Target, the tRNA-modification protein TsaB from Candidatus Buchananbacteria: MYLIINTAISKSLEVILAKNSTDFNIREIEGEYKQAENLLPLIKESLNNQHNNLEDIKGIAVVTGPGGFTALRIGVVTANVLAYALNVPVIGLNLTEFSNNEELIAKTMTKLKSTKTGGVVMPEYGREPNIS

Starting binder, a 72-residue minibinder: SRIYSDEITKRIAQTPLGDPGDPNYEKHFNEYLAILKKKFAMRSAAEGNPELVRELIFDMIAALIKQLLKND

Backbone model:
């Protein structure tokens, strides 16, 4: 199955476990500034709820932006370190590349099937935190 | 094997692990790198015990997130 992390939305934290485009589970925590404390517990809870372990993850996606600097780093670093530790591919998706969770899942699966292990995802801050 | 030291260092060097505008960015980045290298080494040592490996992976990421927030 695939793990999808979205920390790019300021007022929510989202984790998706997807076996395929029609067999997936979405978990979300609402509220601002919840990413640091809740990302790892949410991943653990999502795996336990589906009766899965970390080893069942075959690829990881993370939303790279736009979003808050700290929130994006939490998601991206978690994805990169986890993908490296599990020896699985990791990909990034920008918020402009999908319009809903079903599209996010479908694009994740397509990208991961052609992605080799050993890559790194970079945050795409854009110009959101611009001071003009 | 050697993959823990070289590969994680290369990957982290390509990923912003702090605030590039922080006047102490290089120091804080080296702290993050040291945390990851230590925890990756412990993961390899635990590789015969799946439960211990899972805990070390989560502990590694938790320690990194905590350090990121501290150094802001």
């Amino acid at each position: 199955m695939y793990l999808i992390i979205n920390t790019a939305i300021s007022k929510s934290l989202e984790v998706i476990l997807a076996k395929n485009s029609t067999d997936f589970n979405i978990r979300e925590i609402e509220g601002e500034y919840k990413q640091a404390e809740n990302l790892l517990p949410l991943i653990k809870e999502s795996l336990n709820n589906q009766h899965n372990n970390l080893e069942d993850i075959k690829g990881i996606a993370v939303v790279t932006g736009p979003g808050g600097f700290t929130a994006l780093r939490i998601g991206v670093v978690t994805a990169n370190v986890l993908a490296y530790a599990l020896n699985v591919p990791v990909i990034g998706l920008n918020l402009t590349e999908f319009s809903n969770n079903e599209e996010l899942i479908a694009k994740t699966m397509t990208k991961l099937k052609s992605t080799k292990t050993g890559g790194v995802v970079m945050p795409e801050y854009g110009r959101e935190p611009n001071i003009s | 094997s050697r993959i823990y030291s070289d590969e994680i260092t290369k990957r982290i060097a390509q990923t912003p692990l702090g605030d590039p505008g922080d006047p102490n960015y290089e120091k804080h980045f080296n702290e993050y790198l040291a945390i990851l290298k230590k925890k990756f080494a412990m993961r390899s040592a635990a590789e015969g015990n799946p439960e211990l490996v899972r805990e070390l992976i989560f502990d590694m990421i938790a320690a990194l997130i905590k350090q990121l927030l501290k150094n802001d």

The site is a largely helical, nonpolar surface. The binder's first helix lies near target Y84 and V120, its second meets V81 and A85, and its third runs across L54, L40 and I74. All structures and binding effects here are computed, not measured. Changes always refer to binder residues.

## Variant 1

What does T15→A + P20→Q + R54→K do to the starting design?

Prediction: The effect is negative. Binder R54 forms a salt bridge with target E55, whereas the shorter lysine keeps only the contact with target L54. That may contribute, since the other two positions have little contact to lose.

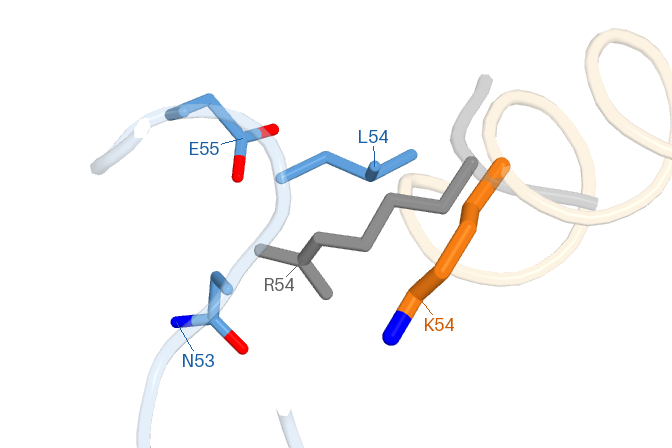
R54→K beside target N53, L54 and E55, with the old side chain gray, the new one orange and target residues blue. Here and below, any dashes link polar atoms that lie close in one sampled model; the text counts only contacts that most of the models share.

## Variant 2

How does F29→E + E31→Q compare with the starting design?

Prediction: It scores far above it and becomes the running best. Neither second-helix position steadily touches the target, before or after. Elsewhere, binder R2 gains hydrogen bonds to the backbone of target Y84 and A85, so the benefit may be indirect.

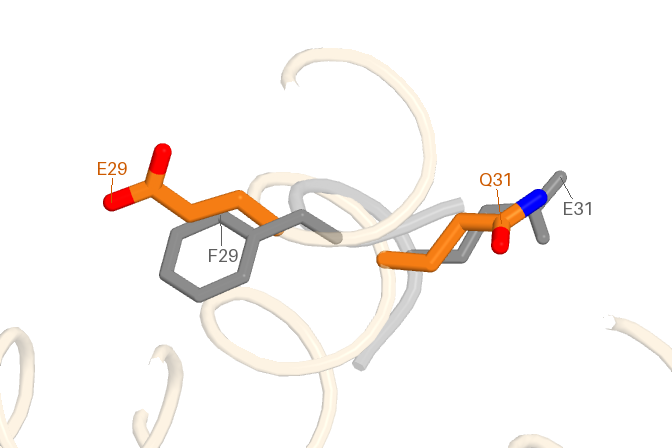
F29→E + E31→Q, with no target residue close enough to draw.

## Variant 3

What follows from F40→H + R54→V?

Prediction: This is a far poorer predicted binder than the running best. Binder F40 rests against target Y84 and A85, while the more polar histidine only grazes Y84. Valine cannot make the salt bridge to target E55. Either loss could matter.

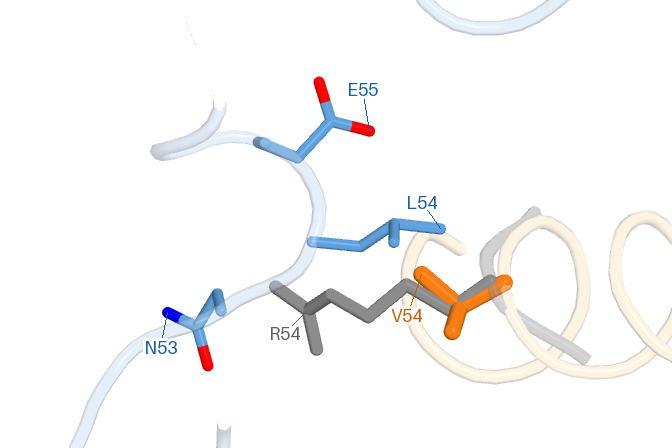
R54→V beside target N53, L54 and E55.

## Variant 4

How does R2→W + I61→V + I65→Y fare?

Prediction: It scores far below the running best. Tryptophan gives up the N-terminal arginine's backbone hydrogen bonds, and the smaller valine no longer reaches target L82. Tyrosine adds a hydrogen bond to target T78, apparently without compensating.

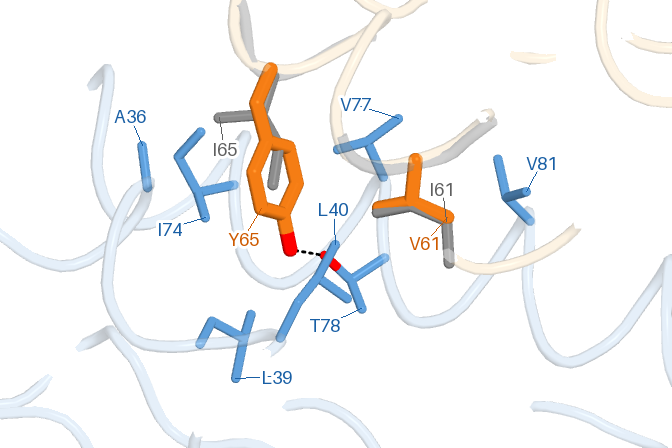
I61→V + I65→Y among target A36, L40, I74, T78 and V81.

## Variant 5

What happens with Y4→R + I12→V + L64→E?

Prediction: The effect is strongly negative, and the binder cannot be placed reliably. Binder Y4 and I12 both lean on target Y84 in the running best. Position 64 faces target V77 and V81, where a charge would probably be costly to bury.

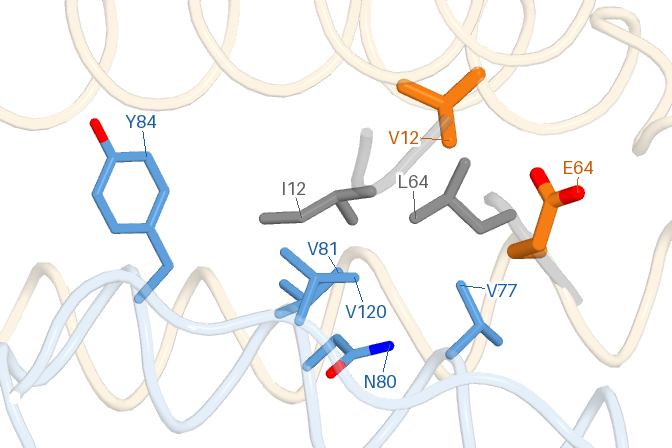
I12→V + L64→E near target V77, N80, V81, Y84 and V120.

## Variant 6

What is the effect of I8→Y + I65→V + D72→Y?

Prediction: The variant scores below the running best. Tyrosine at 8 adds contact with target V120, and valine keeps its predecessor's partners. The likelier cost is losing binder D72's hydrogen bond to target T70 and salt bridge to R73.

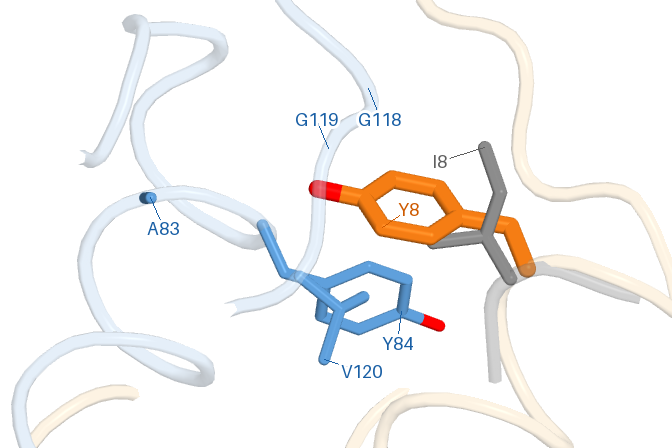
I8→Y beside target Y84, G118 and V120.

## Variant 7

Where does S5→Y + T9→R + L17→H lead?

Prediction: These changes are predicted to be highly damaging. Histidine gains a backbone hydrogen bond with target R73, but the binder shifts, and its positions 2 and 5 lose their bonds to target Y84. The new arginine finds no steady partner.

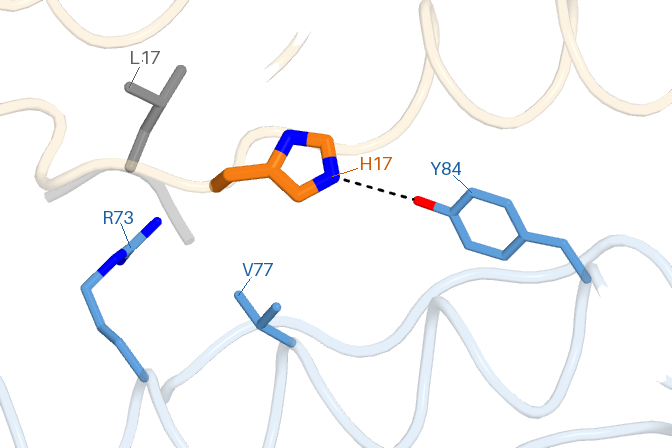
L17→H with target R73, V77 and Y84.

## Variant 8

How does I57→V + A62→T + L68→Y compare?

Prediction: It is a much poorer predicted binder. Valine loses target L54, tyrosine trades target I74 for V77, and threonine, like alanine, only brushes target L40. The third helix may fit less snugly as a result.

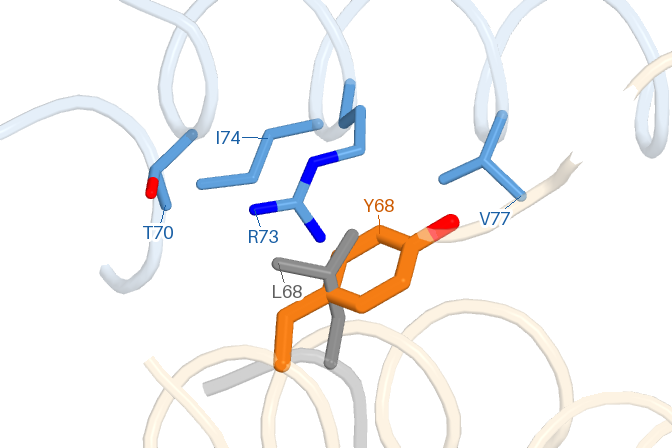
L68→Y beside target T70, R73, I74 and V77.

## Variant 9

What comes of R2→I + I65→E + L68→S?

Prediction: The variant scores far below the running best, with no dependable binding arrangement. Binder I65 and L68 previously covered target I74. A charged and a small polar side chain probably suit that greasy patch poorly.

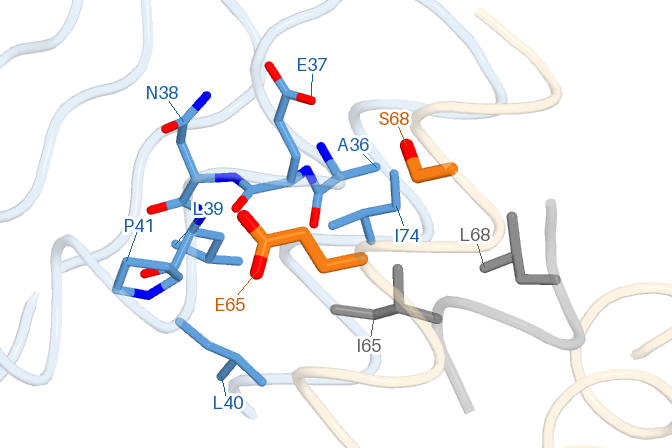
I65→E + L68→S near target A36, L40 and I74.

## Variant 10

What does R2→L + Y4→M + T9→D do?

Prediction: Its effect is strongly negative. Leucine touches target L86 instead of bonding to the nearby backbone. Binder positions 4 and 12 both lose target Y84, suggesting a loosened hold around that ring.

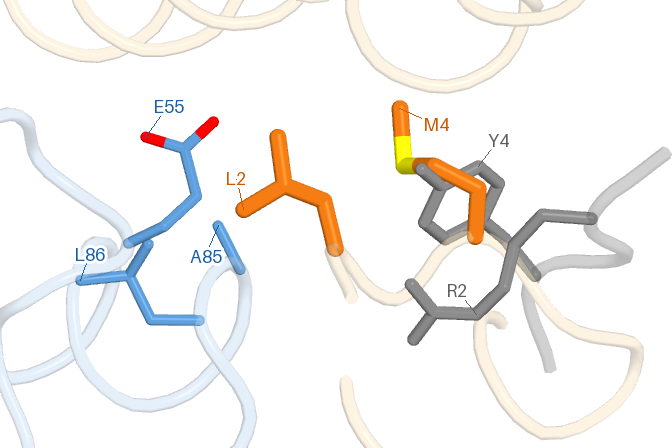
R2→L + Y4→M near target E55, A85 and L86.

## Variant 11

How does Y4→L + L17→K + R54→K perform?

Prediction: It scores far below the running best. The binder moves, leucine fails to replace tyrosine's contact with target Y84, and lysine at 54 again misses target E55. Keeping a positive charge does not guarantee keeping a salt bridge.

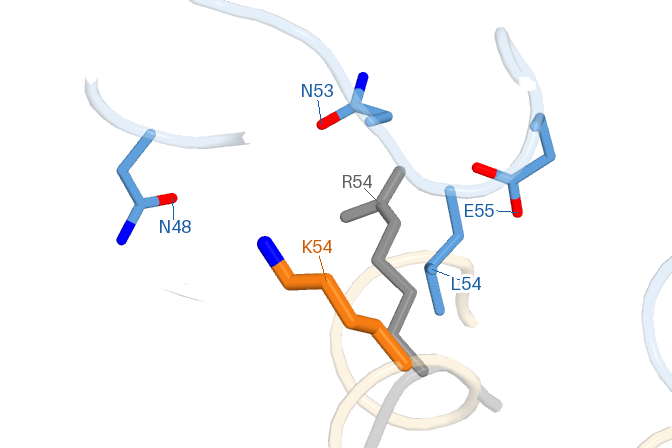
R54→K beside target N53, L54 and E55.

## Variant 12

What results from T15→Y + L69→V?

Prediction: The pair is predicted to be very damaging. Binder T15 hydrogen-bonds to target N80 and nestles against V76 and V77. Tyrosine, perhaps too bulky there, lies against target V120 and M122 instead. Valine has weaker contact with target A36 than leucine did.

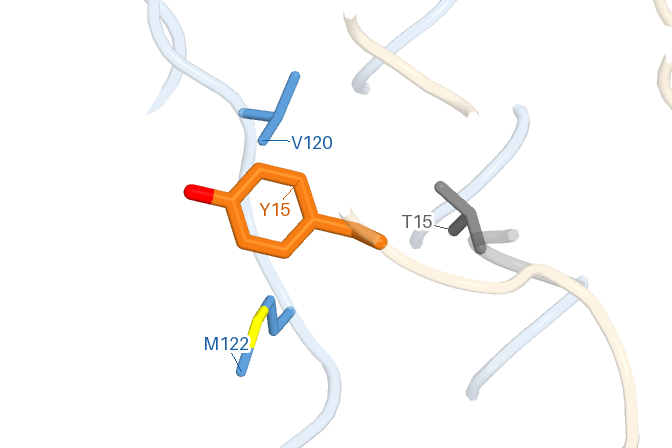
T15→Y beside target V120 and M122.

## Variant 13

What about R2→K + I12→V + I65→M?

Prediction: This is a far poorer predicted binder. Methionine adds target L40, but lysine has no steady contact, and valine loses target N80 and V120 while only skimming Y84. Even one missing carbon may matter at binder position 12.

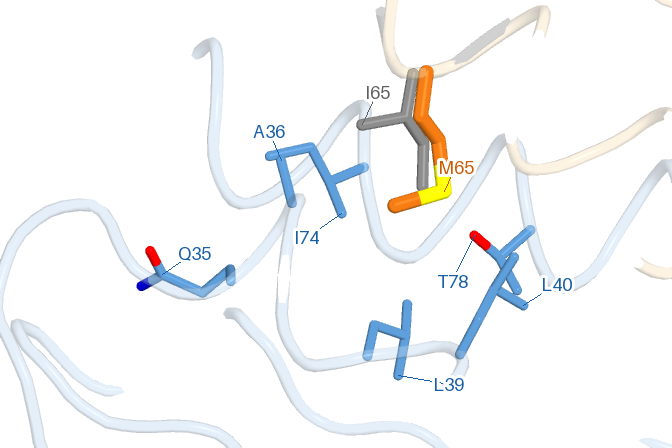
I65→M among target A36, L40, I74 and T78.

## Variant 14

Where does L64→E + L69→Y land?

Prediction: It scores far below the running best, and its placement is uncertain. This repeats the pattern of variant 5, which also puts glutamate opposite target V77 and V81. The charge is a plausible cause, though tyrosine might also crowd target A36.

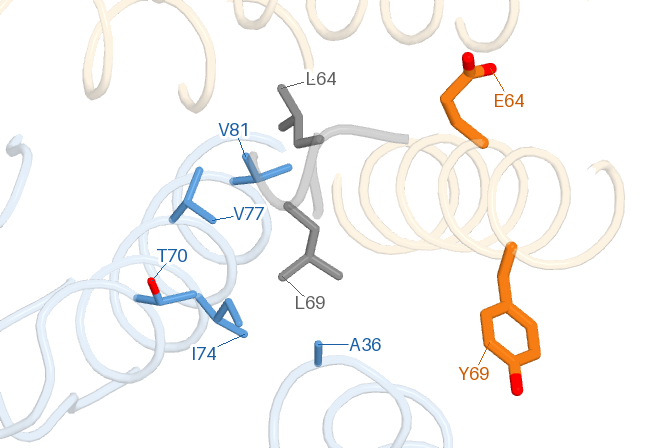
L64→E + L69→Y near target A36, I74, V77 and V81.

## Variant 15

What difference does R2→L + A62→K + D72→N make?

Prediction: The changes are predicted to be tolerated, scoring about level, and are not carried forward. Leucine loses the arginine's contacts, lysine settles against target L40, and asparagine replaces the salt bridge to target R73 with a hydrogen bond. Binder R2 therefore seems dispensable, at least in this combination.

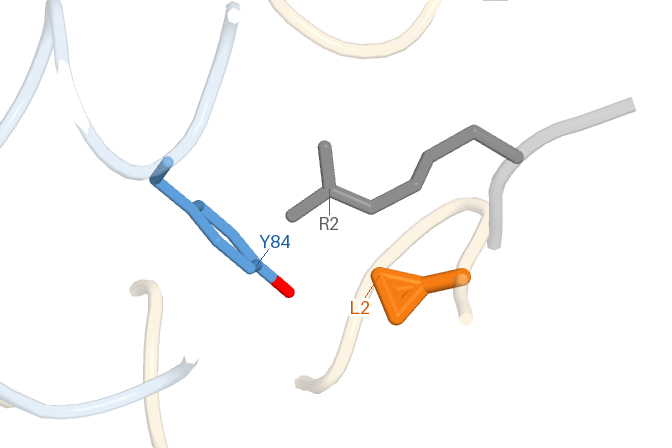
R2→L near target Y84.

## Variant 16

How does T9→I + T15→S + P16→M fare?

Prediction: It is a better predicted binder and becomes the running best. Serine keeps the hydrogen bond to target N80 and trades V76 and V77 for M122. Methionine retains target V77 but loses proline's backbone bond to R73, while isoleucine still only grazes target Y84. Binder L64 also closes onto target V77. No single change can be credited.

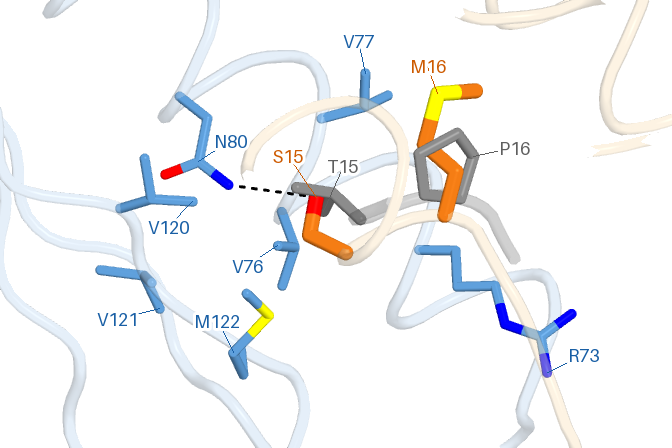
T15→S + P16→M near target R73, V77, N80 and M122.

## Variant 17

What does R2→N + I57→F do to the running best?

Prediction: The effect is negative. Asparagine makes no steady contact. Phenylalanine keeps target A85 but loses L54, as valine did, and binder R43 loses its bond to the target A85 backbone. Isoleucine's shape may suit this spot best.

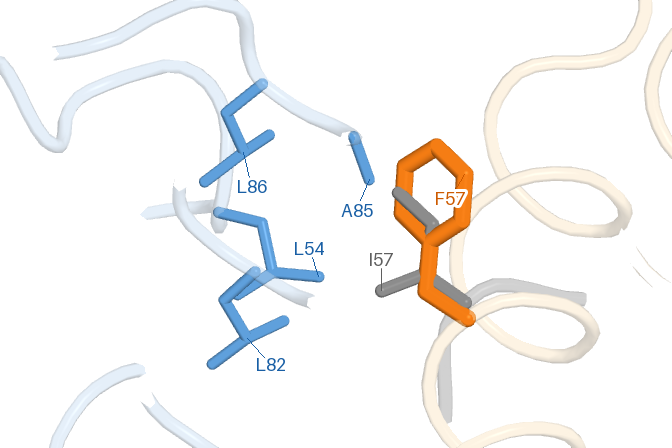
I57→F among target L54, L82, A85 and L86.

## Variant 18

What happens with L17→F + F58→L + L64→F?

Prediction: The variant scores far below the running best. Position 17 gains a backbone hydrogen bond with target Y125, and position 64 keeps target V77. However, binder F58 spans target L40, K44 and L54, whereas leucine reaches only L54, probably leaving that patch underfilled.

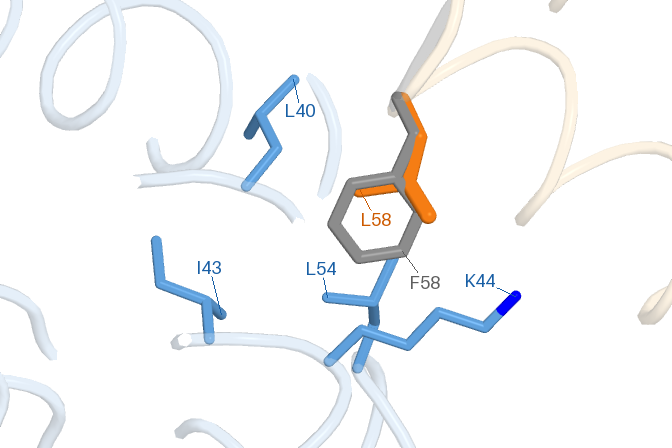
F58→L beside target L40, I43, K44 and L54.

## What the predictions favor

The best design overall is variant 16, a far better predicted binder than the start, with a confidently modelled interface. It carries T9→I + T15→S + P16→M + F29→E + E31→Q.

Final sequence: SRIYSDEIIKRIAQSMLGDPGDPNYEKHENQYLAILKKKFAMRSAAEGNPELVRELIFDMIAALIKQLLKND

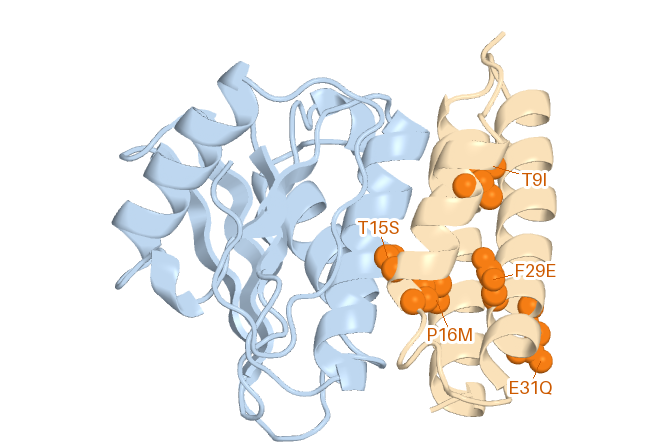
The final complex, with the target pale blue, the binder pale orange and side chains that differ from the start as orange spheres.

Because every variant combines changes, preferences at single positions remain inferences. The predictions favor a continuous nonpolar face on the binder's third helix: aromatic F58 over target L40 and L54, branched I57, I61 and I65 along the helical surface, and leucines at 64, 68 and 69 toward target V77, I74 and A36. They also favor surrounding target Y84 with the rings of binder Y4 and F40 and the isoleucines at 8 and 12.

Around this core, the favored polar groups are arginine at binder 54 for target E55, a small hydroxyl side chain at 15 for target N80, and aspartate or possibly asparagine at 72 for target R73. Binder R43 bonds to the backbone of target A85. The polar pair E29 and Q31 is favored despite making no steady contact.

The predictions argue against charges at binder 64 or 65, smaller side chains at 12, 58 or 61, and bulky rings at 15 or 57.